Mutations in a nanobody against a Lactobacillaceae ASCH domain-containing protein

The target, an ASCH domain-containing protein from Lactobacillaceae: MNPAVYFEQAKQVLNLPADAKLTSAYKFGDQAEQTNQLGALVVAGTKTATASAADLYEADEPLPQVGEYDVVLDANDEPLCVTKTDSVTIKPFSEVDATHAYREGEGDRSLAYWRQVHQDFFEAEYQEMGRKFDLEQAPIVLEQFHVIYPVKSEVSDFSD

The starting nanobody, numbered sequentially along its chain: QVQLQESGGGLVQAGGSLRLSCAASGRTYSIYAMGWFRQAPGKEREFVAAIKLAYDYPKYVDSVKGRFTISRDNSKNTVYLEMNSLKPEDTAVYYCGARTNKDLPSAVPSGYDYWGQGTQVTVSS

In silico complex, binder last:
């Protein structure tokens, strides 16, 4: 299904404002298996955060904004859910804490796991830009979000 | 899943103009950003321009600002690079890339999942 059509369905079901806009549609991860695993974590409410390197944004490039609506896709480009951005903050890499690592939902959800994976990831990105990743001070954009659609329900007389 | 086809390269004199096109086909609604990169012989592939499709926000490497314009058509399946005031140092193979991942910056080649075959641009002095 086209993500724009999917968002219009969500907008109607949730009675979102008429001017609510879909900001983007995208995948997490860079391979089909990882994309589906991370997407499933988002749908389950296990993954509620993501991180990117502030240094690698252009000076006038917008960061993610609180209140934006997005569609998360699976590896087959099919919509999984609609998310709403709850917070956007910037912290030095060394100050990213266990709460953020837990919200990213990856691996054992530990800070140690998160730091190793993201150190490896950011070092590779910075190197391709001809830059050195500062393990202590590199500014990291921390997004938090939640699923708004499909609407999750408690157990009822009828199964979902 | 996405196929990219560049066109519009060629030979031009310094100060001249070219327009490159990149047509995307397949599952094009999965594309988060599209970009142009270039590679001169013996050099690494370098960023030229990109556009995030959700925002229509263009960005450029400093050496092309004011000379190059990235844009796309109404269908969002074709991206253009208008190249004006061309210089010999703009000579390279120009590649179109498409990125589906949210977390990667538009200027990083490794963040692009799909690449075209490239189109040669040669600027004679």

All structures and binding outcomes here were predicted by computer, not measured.

Design 1. R27N with N101S was flagged as a probably tighter binder than the starting nanobody. In CDR1, R27 had hydrogen-bonded to the backbone of target N76, whereas the shorter N27 bonded to target D77. In CDR3, S101 kept the bond to the target's G29 backbone, and binder D103 switched from target T50 to that same backbone. Either mutation could have supplied the gain, and the pair became the template for further changes.

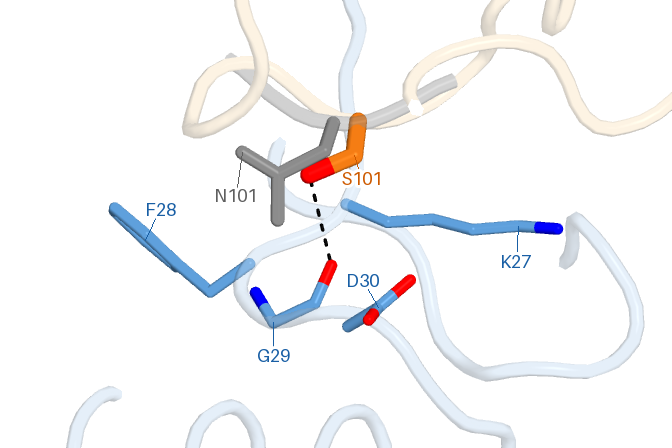
N101S beside target K27, F28, G29 and D30, with the old side chain gray, the new one orange and target residues blue. Only one of the repeated predictions is pictured each time, with dashes for its possible hydrogen bonds; the text counts only contacts that most of the models share.

Design 2. Under Y29V, predicted affinity for the target went down. The CDR1 tyrosine had rested against N2 and P3 at the target's N-terminus, while valine reached only P3. A small branched side chain probably could not cover this surface as a broad ring did. The template kept Y29.

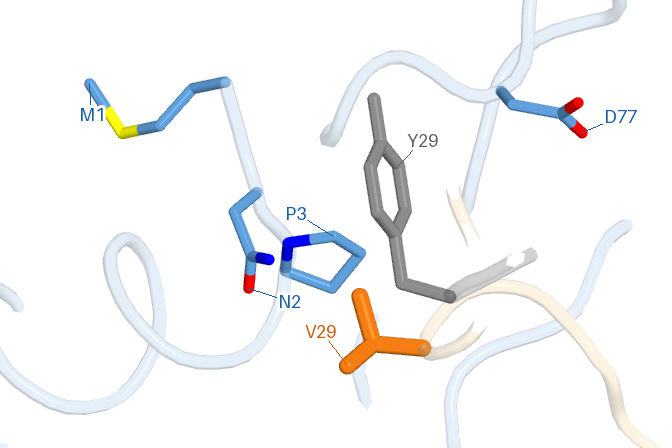
Y29V with target M1, N2, P3 and D77.

Design 3. Here L104N was examined, and modelled binding was diminished by it. This CDR3 leucine had only grazed target D30 and E125. Asparagine retained a faint contact with E125, and binder A54 came away from target T23. The setback suggested that nonpolar bulk was useful at position 104 even when loosely seated, and leucine stayed.

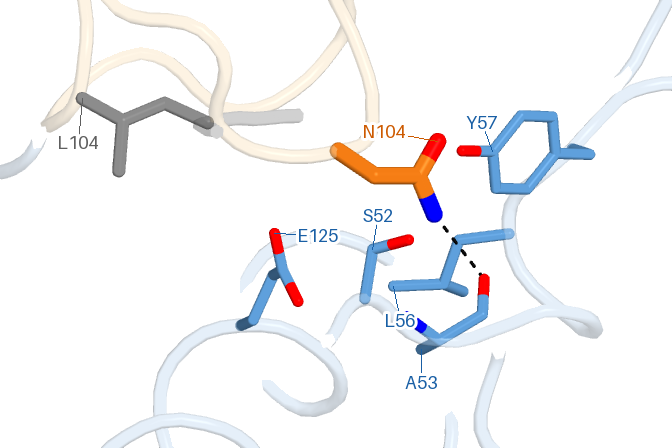
L104N near target L56, Y57 and E125, with the old binder laid onto the new pose.

Design 4. Due to S30W and Y32F, the predicted interaction was severely undermined. In CDR1, S30 had hydrogen-bonded to target D77. Tryptophan spread over target N2, P3, L73 and D77 but lost that bond, while binder N27 lost its own bond to D77 and binder Y29 left P3. F32 lay against target S24 and Y26 as the tyrosine had. Crowding by tryptophan seemed the likelier cause, although neither mutation was tested alone. Both were discarded.

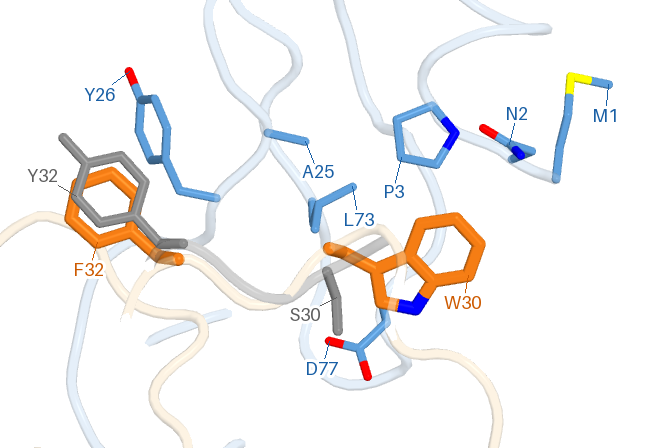
S30W and Y32F among target N2, P3, Y26, L73 and D77.

Design 5. Set against the template, the R99A variant was predicted to bind tighter. Neither residue at this CDR3 position made a lasting contact with the target. Elsewhere, binder D103 settled against target G29, while binder A54 and Y55 lost contact with target S24 and T23, respectively. These shifts did not explain the gain, which may have come indirectly through the shape of the loop. R99A joined the template.

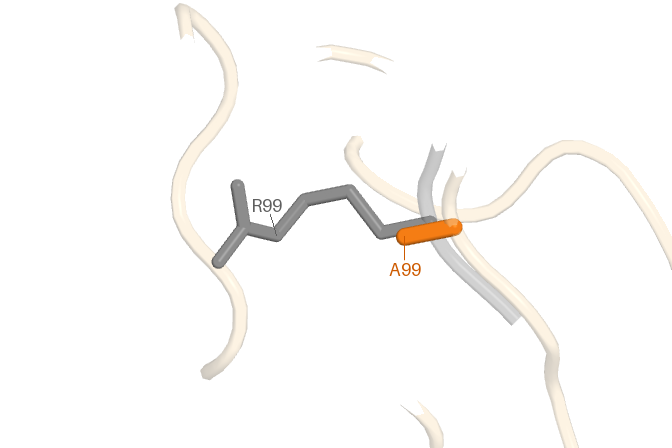
R99A, with no target residue close enough to be drawn.

Design 6. P105S, applied to this binder, yielded a tighter predicted complex. The CDR3 proline had leaned on target E125. Serine instead touched target L56 and hydrogen-bonded to E125 through its backbone, which has the amide hydrogen that proline lacks. Binder L104 moved from target D30 onto F121 and E125, and binder K59 switched its salt bridge from target E58 to E61. A more flexible backbone and a small polar side chain may together have seated the loop better. The mutation was carried forward.

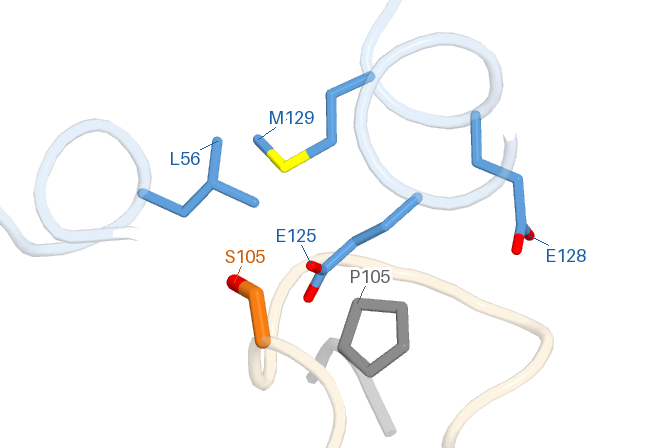
P105S with target L56, E125, E128 and M129.

Design 7. Y55N with S105A was flagged as probably far looser in binding than the template. In CDR2, Y55 had contacted target T23 and P62 and hydrogen-bonded to E68, whereas asparagine merely brushed P62. A105 preserved both the contact with target L56 and the backbone bond to E125. The visible losses were thus at position 55, but this pair alone could not show which mutation was responsible. Neither was kept.

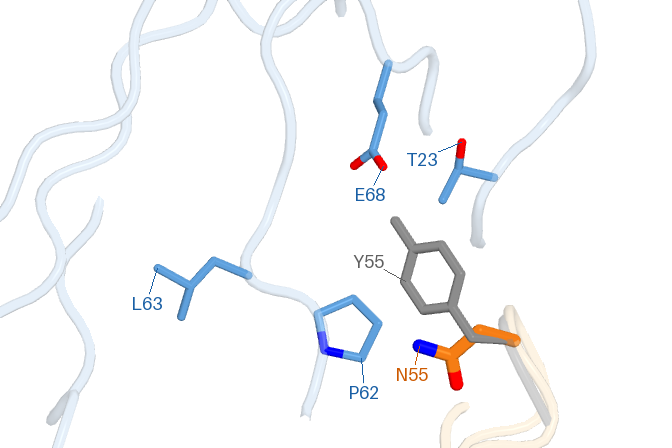
Y55N with target T23, P62, L63 and E68.

Design 8. Under Y114T, computed affinity held about steady. The tyrosine at the end of CDR3 had only skimmed target D77, and threonine made no consistent contact. Binder L104 also traded target E125 for D30. Position 114 appeared too peripheral to matter much, and the template was unchanged.

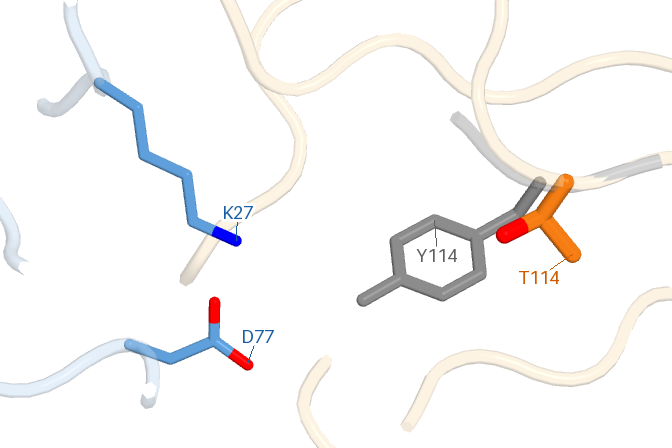
Y114T with target K27 and D77.

Design 9. Here N27V and L104F were examined together, and predicted binding was enhanced. V27 gave up the hydrogen bond to target D77 and simply rested against it. Where L104 had met target F121 and E125, F104 met D30 and F121. Binder Y29 also gained target M1, and binder V108 gained E125. Pairing an aromatic ring with target F121 was a plausible benefit, consistent with the poor showing of asparagine at 104, but the credit could not be divided. Both mutations entered the template.

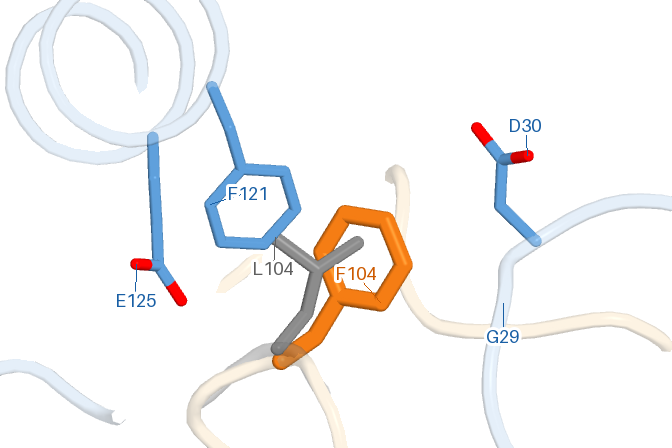
L104F with target G29, D30, F121 and E125.

Design 10. With Y57F, the modelled interaction was essentially undisturbed. The CDR2 ring still lay along target E58, D60, E61 and P62, although removing its hydroxyl ended the hydrogen bond to D60, and binder A54 lost target S24. The ring probably mattered more than the bond, as water can readily satisfy an exposed carboxylate. The template retained tyrosine.

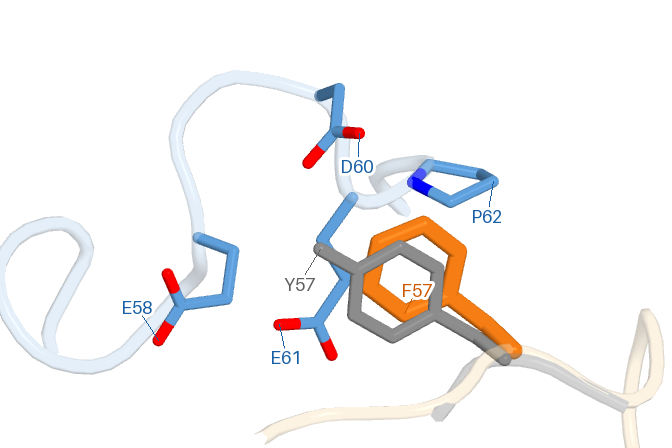
Binder Y57F along target E58, D60, E61 and P62.

Design 11. Compared with the template, the D103L variant was expected to bind more weakly. The CDR3 aspartate had touched target F28 and hydrogen-bonded to the G29 backbone. Leucine contacted both residues but could not form that bond, and binder K102 lost contact with F28. Covering a polar backbone group without offering it a partner was the likely cost, and D103 remained.

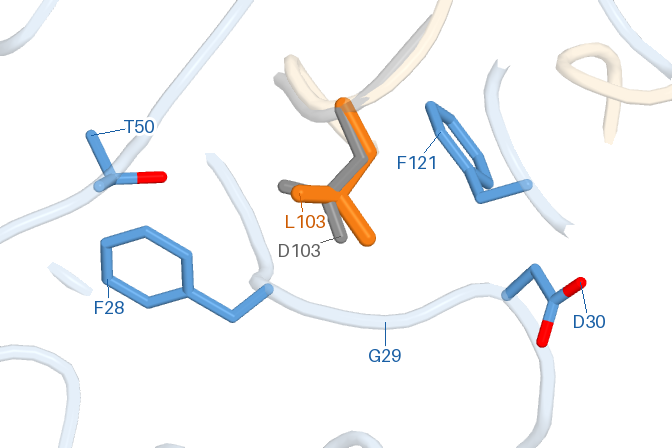
D103L with target F28, G29, D30, T50 and F121.

Design 12. Y29W and A54V, applied together, yielded a binder predicted to be about equivalent to the template. W29 covered target M1, N2 and P3 just as tyrosine had, in keeping with a preference for a large ring there. In CDR2, V54 kept alanine's contacts with target T23 and S24, though neighbouring binder Y55 lost T23. The added bulk reached no new target residues, and neither mutation was adopted.

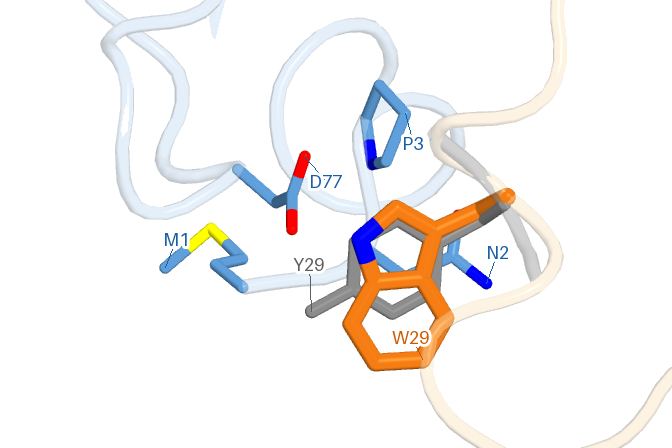
Y29W with target M1, N2, P3 and D77.

Design 13. T100L was flagged as probably binding far more loosely than the template. Both threonine and leucine at this CDR3 position touched target K27 and formed a backbone-to-backbone hydrogen bond with it, so the local contacts did not account for the drop. Binder S30, however, lost its bond to target D77. A larger side chain without a hydroxyl may have disturbed that adjoining polar site. T100 stayed.

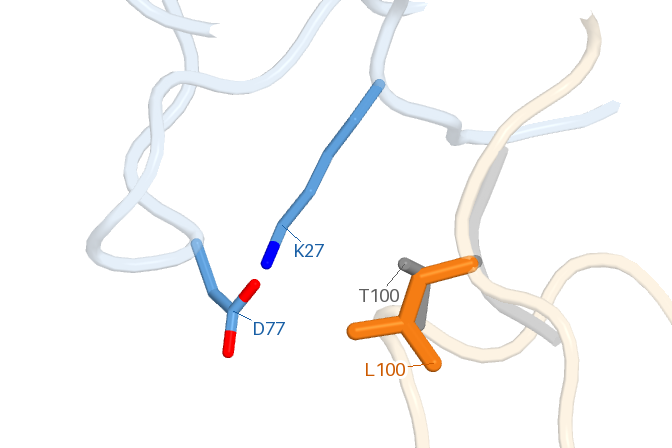
T100L with target K27 and D77.

Design 14. Due to A54P and T100I, the computed interaction was greatly weakened. P54 held target T23 but lost S24, binder Y55 lost target P62 and its bond to E68, and binder Y29 lost target M1. I100 retained threonine's contacts with target K27. Proline may have distorted CDR2, and isoleucine may have shared leucine's drawback at position 100, but their effects could not be separated. Both were dropped.

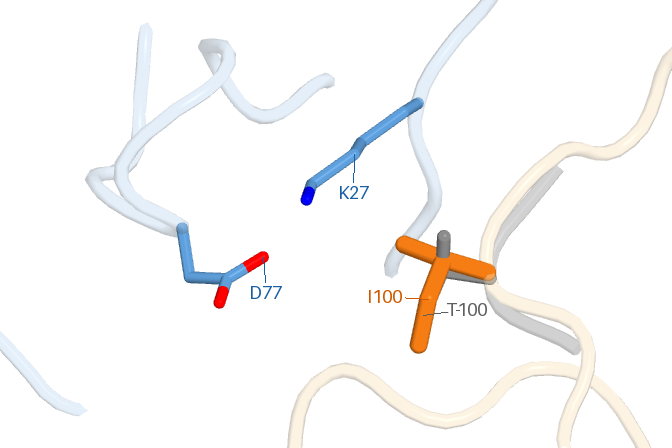
T100I with target K27 and D77.

Design 15. The Y55N variant and the template were predicted to bind about equally. As in design 7, asparagine gave up target T23 and the bond to E68, and only just reached P62. Those contacts therefore looked dispensable. The earlier large loss more probably arose from S105A or from the combination, although the template had changed in between. Y55 was retained.

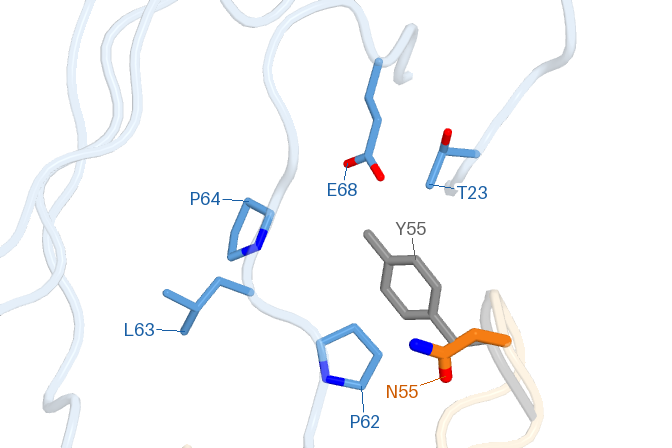
Y55N with target T23, P62, L63, P64 and E68.

Design 16. Under V27I, predicted affinity stayed roughly level. Both side chains sat against target D77, and isoleucine's extra carbon found no further partner, which probably explained the lack of effect. Valine remained at this CDR1 position.

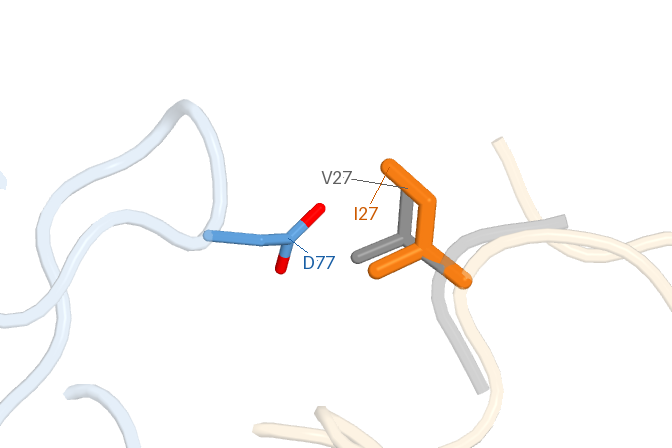
V27I beside target D77.

Design 17. Here V108I was examined, and modelled binding was largely unaffected. Either CDR3 residue lay across E125, E128 and M129 on a target helix. Valine apparently covered that patch well enough already, and the template was left as it was.

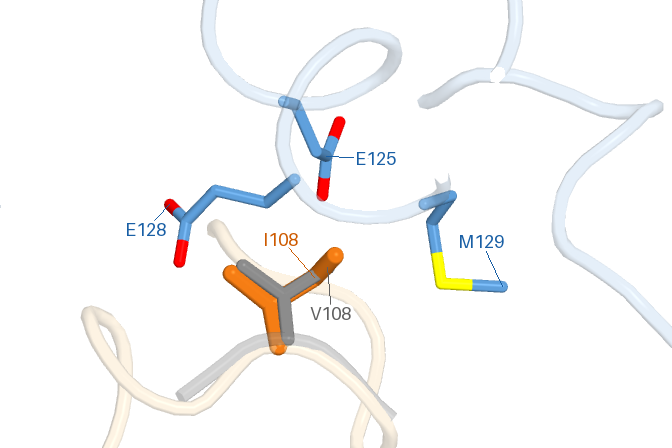
V108I with target E125, E128 and M129.

The best design overall was design 9, which differed from the starting nanobody by R27V, R99A, N101S, L104F and P105S. It was predicted to bind far better than the start, with a confidently modelled interface.

Its sequence: QVQLQESGGGLVQAGGSLRLSCAASGVTYSIYAMGWFRQAPGKEREFVAAIKLAYDYPKYVDSVKGRFTISRDNSKNTVYLEMNSLKPEDTAVYYCGAATSKDFSSAVPSGYDYWGQGTQVTVSS

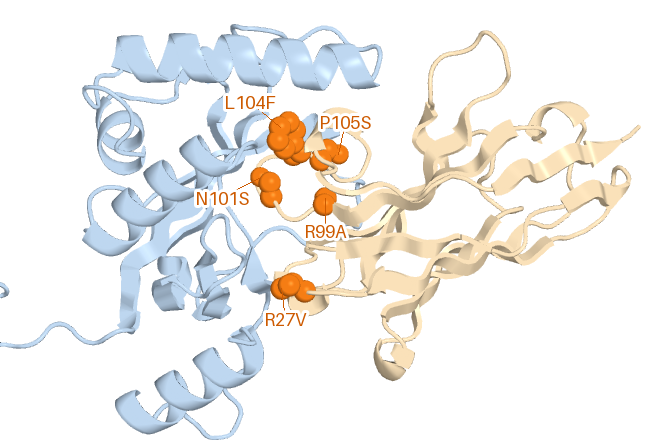
The whole final complex, with the target pale blue, the binder pale orange and the side chains that differ from the start as orange spheres.

Against this target, the predictions favored a CDR3 that paired with the backbone of target K27 to G29. Binder T100 and K102 did so through their own backbones, supported by a small polar S101 and a hydrogen-bonding D103, while K102 also formed a salt bridge with target E143. Further along, the favored loop placed a large nonpolar residue at 104 against target F121, serine at 105 beside target L56 and E125, and valine or isoleucine at 108 against the helix. Binder S110, never varied, bonded to target E128. Alanine was preferred to arginine at 99 despite making no lasting contact.

In CDR1, the predictions favored a broad aromatic residue at 29 over the target's N-terminus and, on less direct evidence, a small hydrogen-bonding residue at 30 beside target D77. Valine and isoleucine served equally at 27. CDR2 met the target's acidic loop with K52 and K59, helped by framework K65, though none of these lysines was tested. It accepted either tyrosine or phenylalanine at 57.

The changes to avoid for predicted binding were leucine at binder positions 100 or 103, valine at 29 and asparagine at 104. Tryptophan at 30, proline at 54, isoleucine at 100 and alanine at 105 were also suspect, although each appeared only alongside a second mutation.